The target was the probable diguanylate cyclase YeaP from an uncultured Dorea species, possibly a single domain of it. Its site was an exposed β-strand flanked by largely hydrophobic helical surfaces.

Target sequence: MPNYPDSIQDLEPLSGLYIRKRFLNEVRTFLDQKHPQGWCIVAIDIENFKLFNDWYGQDSGDYLLLEIAAYLRNLHQEDNYITGHFSADDFFICMPDDSHKLRHIYATIYHYIDKLEQDDSFFHPSASIRLKTNL

Starting 79-residue minibinder: EEEEEEEELSLRDIIKGIFNVFVLSLKDPDRDVPPSVYEAKEENGELVEEELEEEDIEDLDDDVKEFVEEAIEVLKELL

Co-folded model of the target and the binder:
């Protein structure tokens, strides 16, 4: 049987994060090492991602996913959290169940959102669709 | 972006409105109870977590409910 280290086939093609099967195997390996309790699964979903793409274009949608993915790879590399990208808009993290660490993740994500709003070159006016209150 | 019609949403508001974050506990010492599910939201720069009961999950929009049920299945596969 071939040896499959951290190969590309275990990675989501766009984001480079673990696919579902690899994510679960990594978490199971972690849990088999009898790590202390106090860990959680954080599940992140982007609701209405198709509508976002329709309004801002698919390049903007891919950029949003890549920014989230880059942050999650940093969590894996720097803090040893296990991170995954299961589908187009679903992300998972195995991390300590710690509200201060969760707050840091939220603060960092919203910091990236603020930077996206400041970068006019990122959101091209390729679809000049004005949002309406009846959405 | 112009402010002539104050009904336009900023990109930040759109992105904030589309993130659904759920936290599910692993390896709770009282594991004879179902895992707890929390919805986490940012409000006024602070993380706010609200526990979801089964009836709260049933009231979610279908796509979000399906996602929460998948997240619960992920947790169950690990336990």
């Amino acid at each position: 049987m071939p040896n499959y280290p951290d190969s590309i086939q275990d990675l989501e093609p766009l984001s480079g994060l673990y696919i579902r099967k690899r994510f679960l195997n990594e978490v199971r390996t972690f849990l088999d090492q009898k790590h202390p309790q106090g860990w959680c699964i954080v599940a992140i979903d982007i609701e209405n991602f198709k509508l976002f793409n329709d309004w801002y274009g698919q390049d903007s949608g891919d950029y949003l996913l890549l920014e989230i993915a880059a942050y999650l790879r940093n969590l894996h590399q720097e803090d040893n959290y296990i991170t995954g990208h299961f589908s187009a808009d679903d992300f998972f993290i195995c991390m300590p169940d710690d509200s201060h660490k969760l707050r840091h993740i939220y603060a960092t994500i919203y910091h990236y959102i603020d930077k996206l709003e400041q970068d006019d070159s990122f959101f091209h006016p390729s679809a000049s669709i004005r949002l309406k209150t009846n959405l | 972006e112009e402010e002539e019609e104050e009904e336009e949403l900023s990109l930040r508001d759109i992105i904030k409105g589309i993130f659904n974050v759920f936290v599910l506990s692993l390896k709770d010492p009282d594991r004879d109870v179902p895992p707890s599910v929390y919805e986490a939201k940012e409000e006024n720069g602070e993380l706010v977590e609200e526990e979801l009961e089964e009836e709260d999950i049933e009231d979610l929009d279908d796509d979000v409910k399906e996602f929460v049920e998948e997240a619960i299945e992920v947790l169950k596969e690990l336990l």

All structures and binding effects described here were computed, and none was measured. The binder's first strand paired with the target between Trp39 and Glu47, with the binder's first and third helices on either side. Each candidate was made from, and compared with, the template, meaning the best design at that point.

## Candidate 1

The substitutions were Glu7Asp + Leu11Asp + Leu24Asn + Lys41Ile. Binder Leu11 had nestled among the target's Phe52, Tyr56 and Phe123, Leu24 had paired with target Ile41, and the others made marginal contact. Predicted binding was greatly weakened, and no reliable pose emerged. Placing a charge among aromatic rings was a plausible cause, though it was not tested alone.

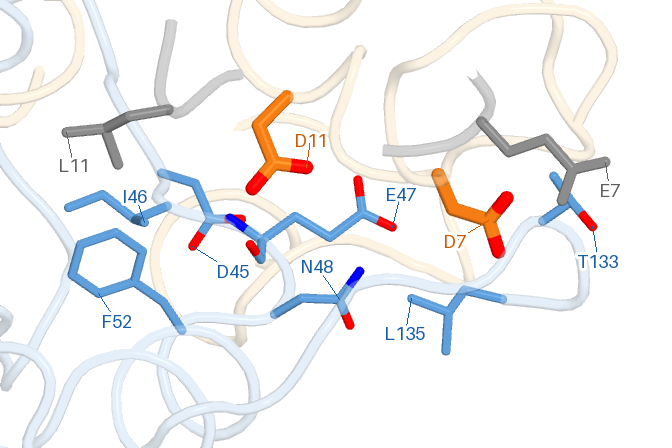
Leu11Asp + Glu7Asp laid onto the earlier pose near target Phe52 and Thr133, with old side chains gray, new ones orange and target residues blue. Dashes in these pictures mark polar contacts in a single prediction; the text goes by what most predictions agree on, which may be fewer bonds.

## Candidate 2

In Lys27His + Glu42Phe + Leu47Gly + Glu77Tyr, the main contacts at stake were binder Leu47's with the target's Leu102, Arg103 and Tyr106, and binder Glu77's salt bridge to target Arg20. The computed outcome was a loss of binding. Phe42 reached target Tyr106 and Tyr110, and Tyr77 met target Leu24, but these apparently could not repay the lost bridge and leucine packing.

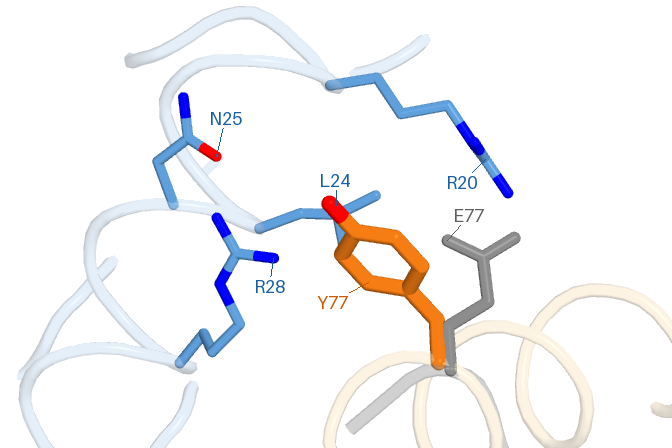
Glu77Tyr beside target Arg20, Leu24 and Arg28.

## Candidate 3

Leu9Tyr + Ile15Leu + Glu46Gln + Ala71Pro replaced residues touching, respectively, the target's Leu131, Ile113, nothing consistently, and Phe92. The combination was expected to weaken binding. No dependable pose was found. Proline, which cannot donate a backbone hydrogen bond, may have disrupted the binder's third helix.

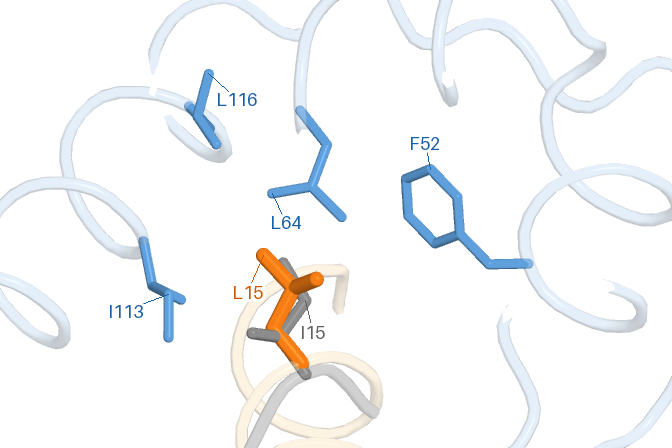
Ile15Leu near target Phe52, Ile113 and Leu116.

## Candidate 4

Leu9Tyr alone changed the residue resting on target Leu131. The variant was predicted to bind about as well, and the template was retained. Tyrosine only grazed target Asn134, suggesting that the leucine contact was dispensable and that the previous loss involved the other substitutions.

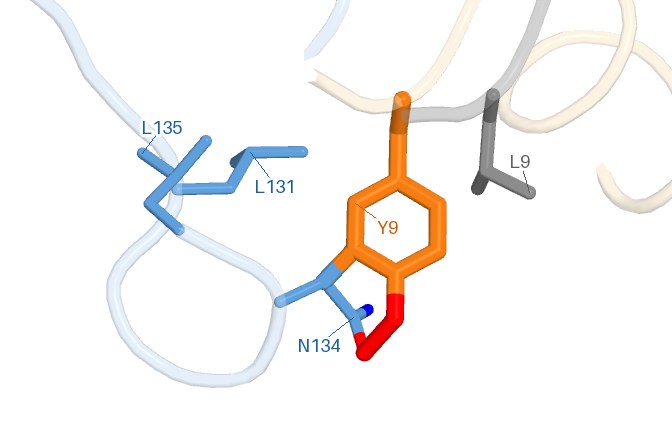
Leu9Tyr near target Leu131 and Asn134.

## Candidate 5

Phe19Met altered a first-strand residue lodged among the target's Ile44, Ile46, Ile68, Ile109 and Ile113. In the modelled complex it bound more favorably, and it became the template. Methionine lay against target Ile44 and Tyr110. Its flexible, nonpolar chain may have fitted between strand and helix more easily than a rigid ring.

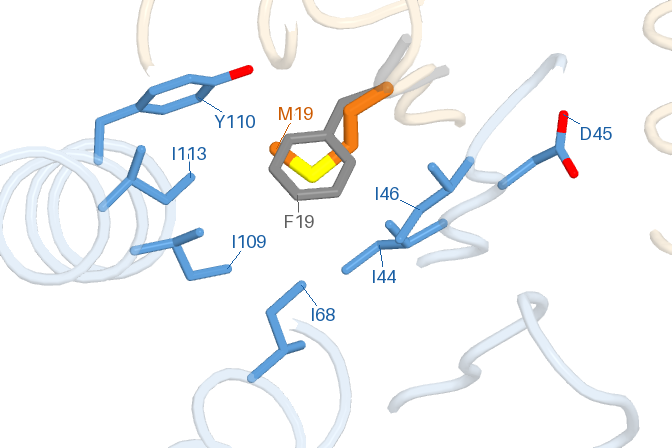
Phe19Met among target Ile44, Ile46, Tyr110 and Ile113.

## Candidate 6

Next came Lys16Arg + Leu24Gln + Glu42Asp + Leu75Phe. Binder Lys16 had leaned on target Tyr110, Leu24 had paired with target Ile41, and the others touched only lightly. The prediction was sharply reduced binding, without a credible pose. As in candidate 1, position 24 had become polar, which may have suited its hydrophobic surroundings poorly.

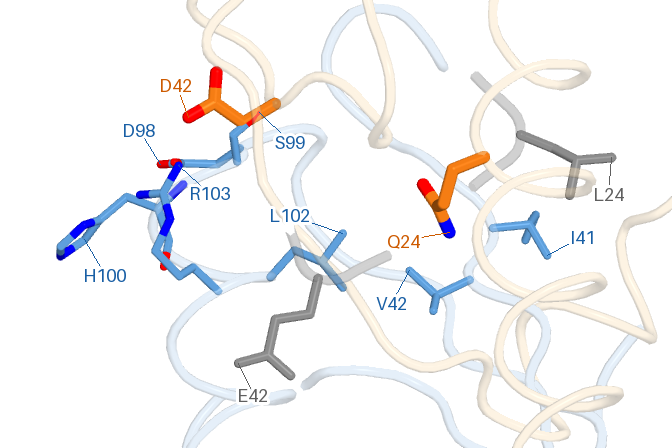
Leu24Gln + Glu42Asp laid onto the earlier pose near target Ile41, Val42 and Arg103.

## Candidate 7

Leu26Met + Glu42Lys + Val74Ile followed. Binder Leu26 had paired with target Trp39 and contacted Leu31, Pro36 and Ile41 there; Glu42 had brushed target Tyr106, and Val74 had covered target Phe92. Computed binding was greatly weakened. The pose shifted: Met26 lost the pairing, Lys42 met target Tyr106, Ile74 moved to target Leu24, and the bridge to target Arg20 broke. Branched leucine may have anchored this end of the strand.

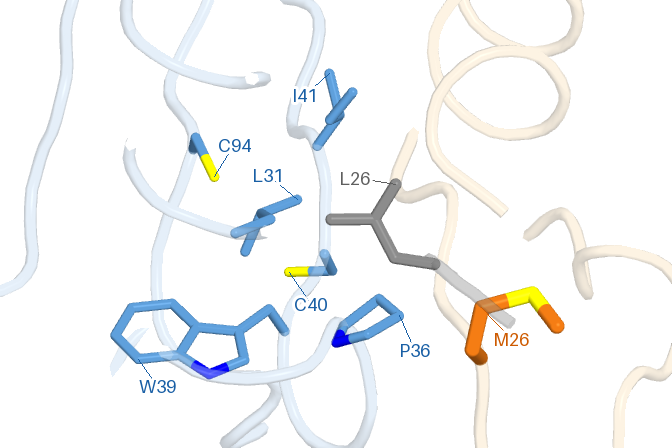
Leu26Met near target Leu31, Pro36, Trp39 and Ile41.

## Candidate 8

Val23Met lengthened a side chain facing target Cys40. The predicted outcome was a loss of binding. Methionine still touched that cysteine, so the contacts offered no explanation, though valine's preference for β-strands may have mattered.

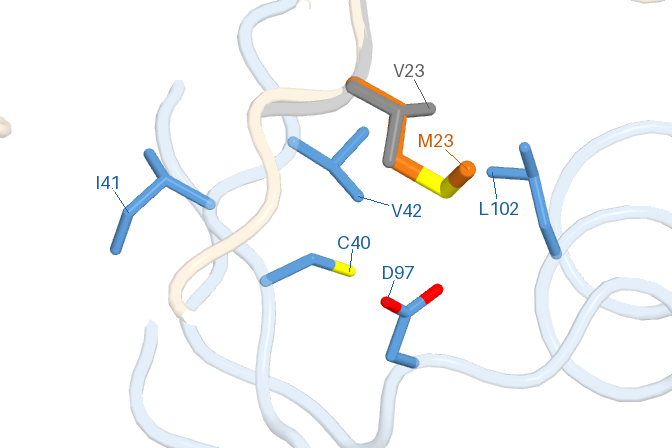
Val23Met beside target Cys40, Val42 and Leu102.

## Candidate 9

Ser10Ala + Ile18Leu + Leu24Phe + Glu49Ile changed residues that had, in order, skimmed the target's Glu117, contacted its Ile46 and Phe52, paired with its Ile41, and touched its Leu102. Binding was expected to stay about the same, and the template stood. Leu18 kept its backbone bond to target Glu47, and Phe24 added side-chain contact with target Ile41. Binder Val74 left target Phe92, so gains and losses may have cancelled.

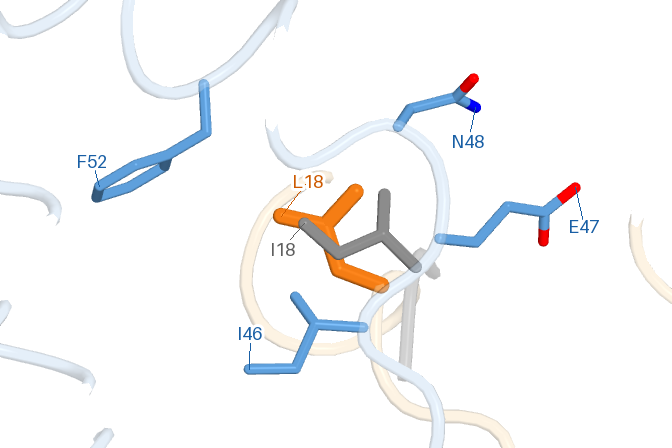
Ile18Leu near target Ile46, Glu47, Asn48 and Phe52.

## Candidate 10

In Asp13Ala + Leu24Phe + Ala40Val, only binder Leu24 had a steady partner, target Ile41, through its backbone. The variant was predicted to bind better and became the template. Phe24 kept that pairing while covering target Ile41 and Ala43, Val40 reached target Tyr106, and Ala13 made no lasting contact. Added nonpolar burial probably helped, but Phe24 had also appeared in the neutral candidate 9 and could not be credited alone.

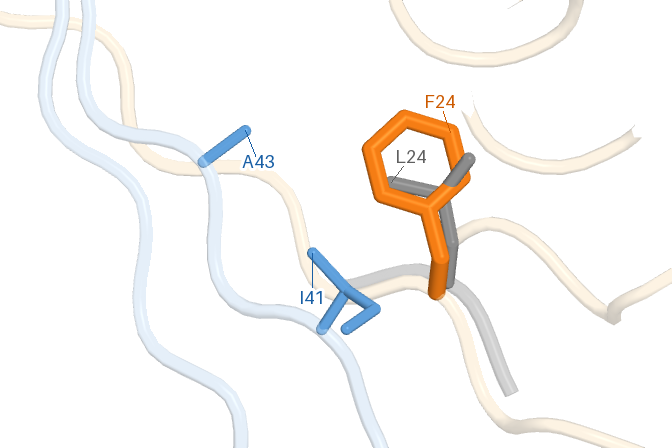
Leu24Phe beside target Ile41 and Ala43.

## Candidate 11

The substitutions were Glu42Met + Glu49Ile + Val68Ala + Leu75Val. Binder Glu42 had grazed target Tyr106, Glu49 had hydrogen-bonded to target Ser99, Val68 had no regular partner, and Leu75 had touched target Ile41. In the model, this variant bound more favorably and became the template. Met42 settled on target Tyr110, Ile49 lay along target Arg103, and Val75 kept leucine's contact. Nonpolar chains plausibly suited this helix face better than carboxylates, although no substitution was isolated.

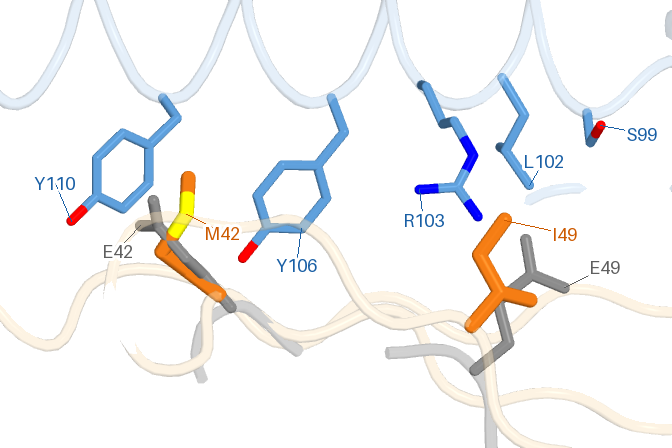
Glu49Ile + Glu42Met along target Ser99, Arg103, Tyr106 and Tyr110.

## Candidate 12

Met19Tyr + Asn20Ile + Val23Arg altered the pairing strand. Binder Met19 had by then lain against the target's Tyr106, Ile109, Tyr110 and Ile113, Asn20 had hydrogen-bonded to target Asp45, and Val23 had touched target Cys40, Val42 and Leu102. The prediction was reduced binding. Tyr19 kept methionine's partners, Ile20 lost the side-chain hydrogen bond, and Arg23 bridged to target Asp97. That bridge may not have offset crowding at positions 19 and 23.

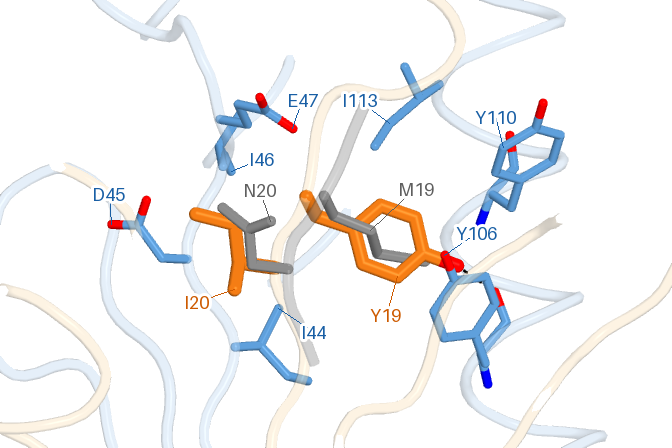
Met19Tyr + Asn20Ile near target Asp45, Glu47, Tyr106 and Tyr110.

## Candidate 13

Glu4Tyr + Glu8Val + Met19Lys + Leu78Phe replaced two peripheral glutamates, the methionine on the target's Tyr106 helix, and a leucine touching target Leu24, Val27 and Ile41. Predicted binding was weakened. Phe78 extended to target Arg28 and Leu31, but Lys19 left the helix, and binder Glu77 traded target Arg20 for Arg28. Losing the nonpolar filling at position 19 was a likely cost.

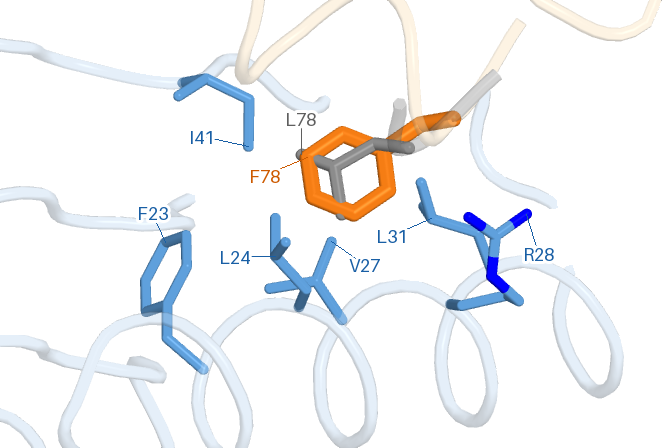
Leu78Phe near target Leu24, Val27, Arg28 and Leu31.

## Candidate 14

Ile15Asn changed a residue resting on target Phe52 and Glu117. The computed outcome was no real change, so the template remained. Asparagine only brushed target Glu117, while binder Asn20 and Met42 gained hydrogen bonds. Either those compensated or the isoleucine had contributed little.

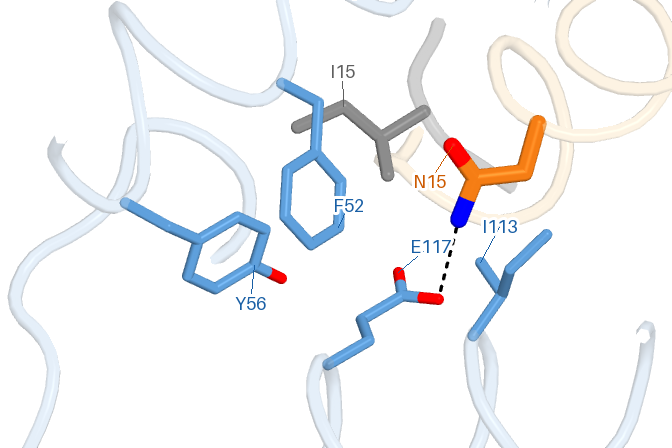
Ile15Asn near target Phe52 and Glu117.

## Candidate 15

In Glu8Trp + Lys16Leu + Glu73Asp, binder Glu8 had skimmed target Trp55, Lys16 had lightly touched target Tyr110 and nearby residues, and Glu73 had no steady partner. Binding was expected to be essentially unchanged, and the template was kept. Trp8 met target Arg130, and Leu16 reached target Phe52, Ile113 and Glu117. Binder Ile14 lost target Leu51, so the first helix may simply have exchanged comparable contacts.

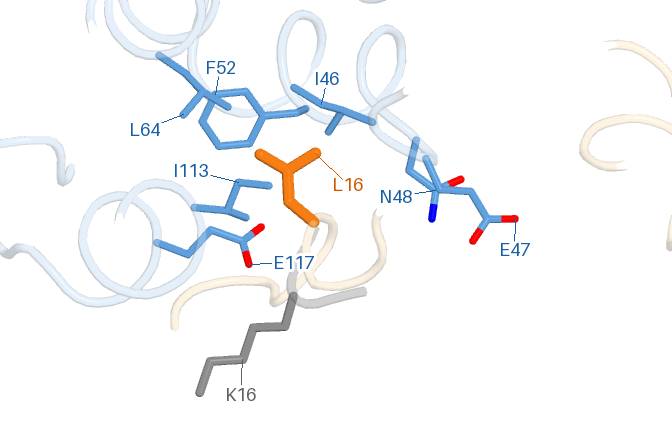
Lys16Leu near target Phe52, Ile113 and Glu117, with the old binder laid onto the new pose.

## Candidate 16

Glu7Ile + Arg12Lys + Asn20Asp + Glu73Gln changed three residues with little or no contact, plus binder Asn20, which bonded to target Asp45. The variant was predicted to bind about as well and was not adopted. Asp20 sat near the like charges of target Asp45 and Glu47 but preserved the backbone pairing, which perhaps mattered more than the side chain.

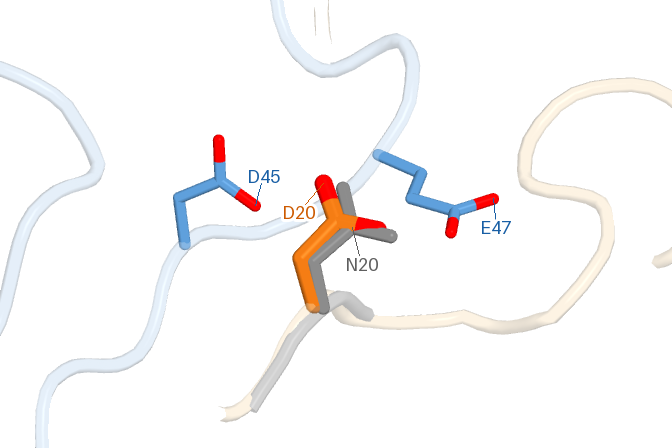
Asn20Asp beside target Asp45 and Glu47.

## Candidate 17

Glu8Met + Glu70Gln + Ala71Gln came next. Binder Glu8 had grazed target Trp55, Glu70 had sat near the like-charged target Asp90, and Ala71 had faced target Phe92. The modelled variant bound less favorably. Gln70 removed the charge pairing, but Gln71 pressed on target Ala43 and Phe92, and binder Val74 lost that ring. A larger polar residue at position 71 may have pushed the helix away.

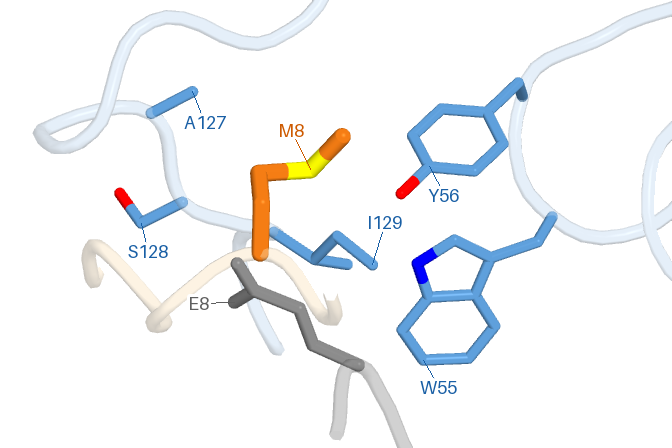
Glu8Met near target Trp55 and Ile129, with the old binder laid onto the new pose.

## Candidate 18

Phe67Leu shrank a side chain spanning the target's Ala43, Ile44, Asp45 and Asp90. The prediction was no appreciable effect on binding, leaving the template in place. Leucine lost target Asp90 but still covered the strand, suggesting that aromaticity was unnecessary there.

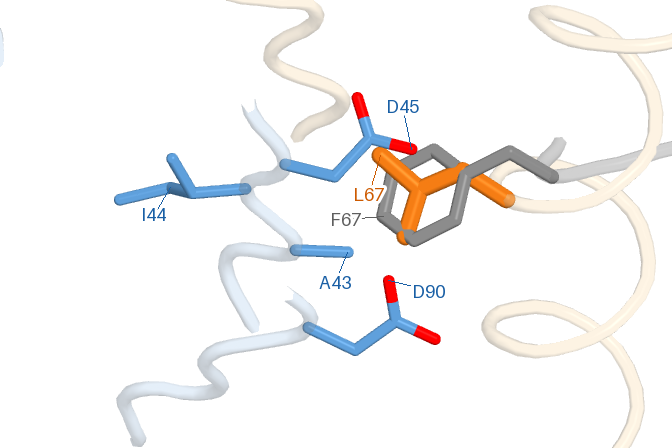
Phe67Leu beside target Ala43, Ile44, Asp45 and Asp90.

## Candidate 19

Ile14Val shortened a residue touching target Asn48 and Leu51. Computed binding was about unchanged, and the template stayed. Valine held no steady contact, again suggesting that this part of the first helix contributed little.

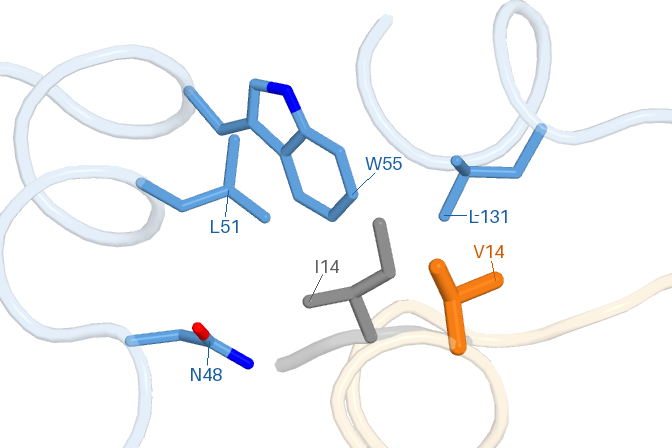
Ile14Val near target Asn48 and Leu51.

## What the predictions favored

The best design was candidate 11, carrying Asp13Ala + Phe19Met + Leu24Phe + Ala40Val + Glu42Met + Glu49Ile + Val68Ala + Leu75Val. It was predicted to bind far better than the start, with a confidently modelled interface.

Final sequence: EEEEEEEELSLRAIIKGIMNVFVFSLKDPDRDVPPSVYEVKMENGELVIEELEEEDIEDLDDDVKEFAEEAIEVVKELL

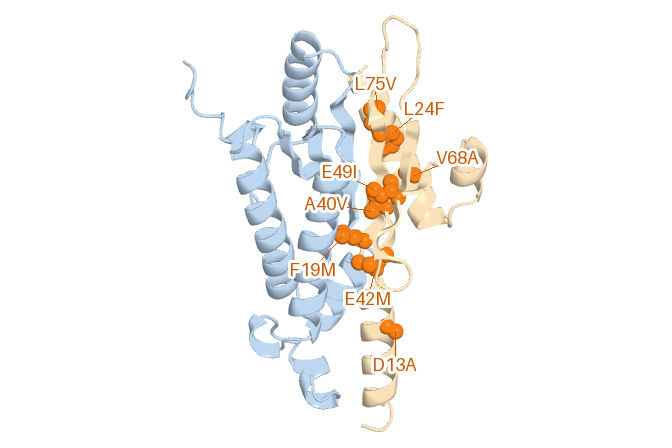
The final complex, with the target pale blue, the binder pale orange and side chains differing from the start as orange spheres.

The predictions favored a binder strand at positions 18 to 26, paired with the target from Glu47 to Trp39 and backed by fitted nonpolar side chains. The clearest preferences, each tested alone, were flexible methionine over phenylalanine at 19 and compact valine over methionine at 23. Grouped substitutions pointed more tentatively to a large hydrophobe at 24, leucine at 26, and nonpolar residues at 40, 42, 47 and 49 along the target's helix from Leu102 to Tyr110.

The binder's third helix appeared to need a small residue at 71 against target Phe92, a hydrophobe at 67, and glutamate at 77 for target Arg20. Positions 9, 14 and 15 were tolerant. Polar residues at 24, charges at 11, 19 or 23, glycine at 47, and proline or glutamine at 71 occurred only in candidates with weaker predicted binding, always alongside other changes. The predictions argued for avoiding these, and against judging a design by added contacts alone.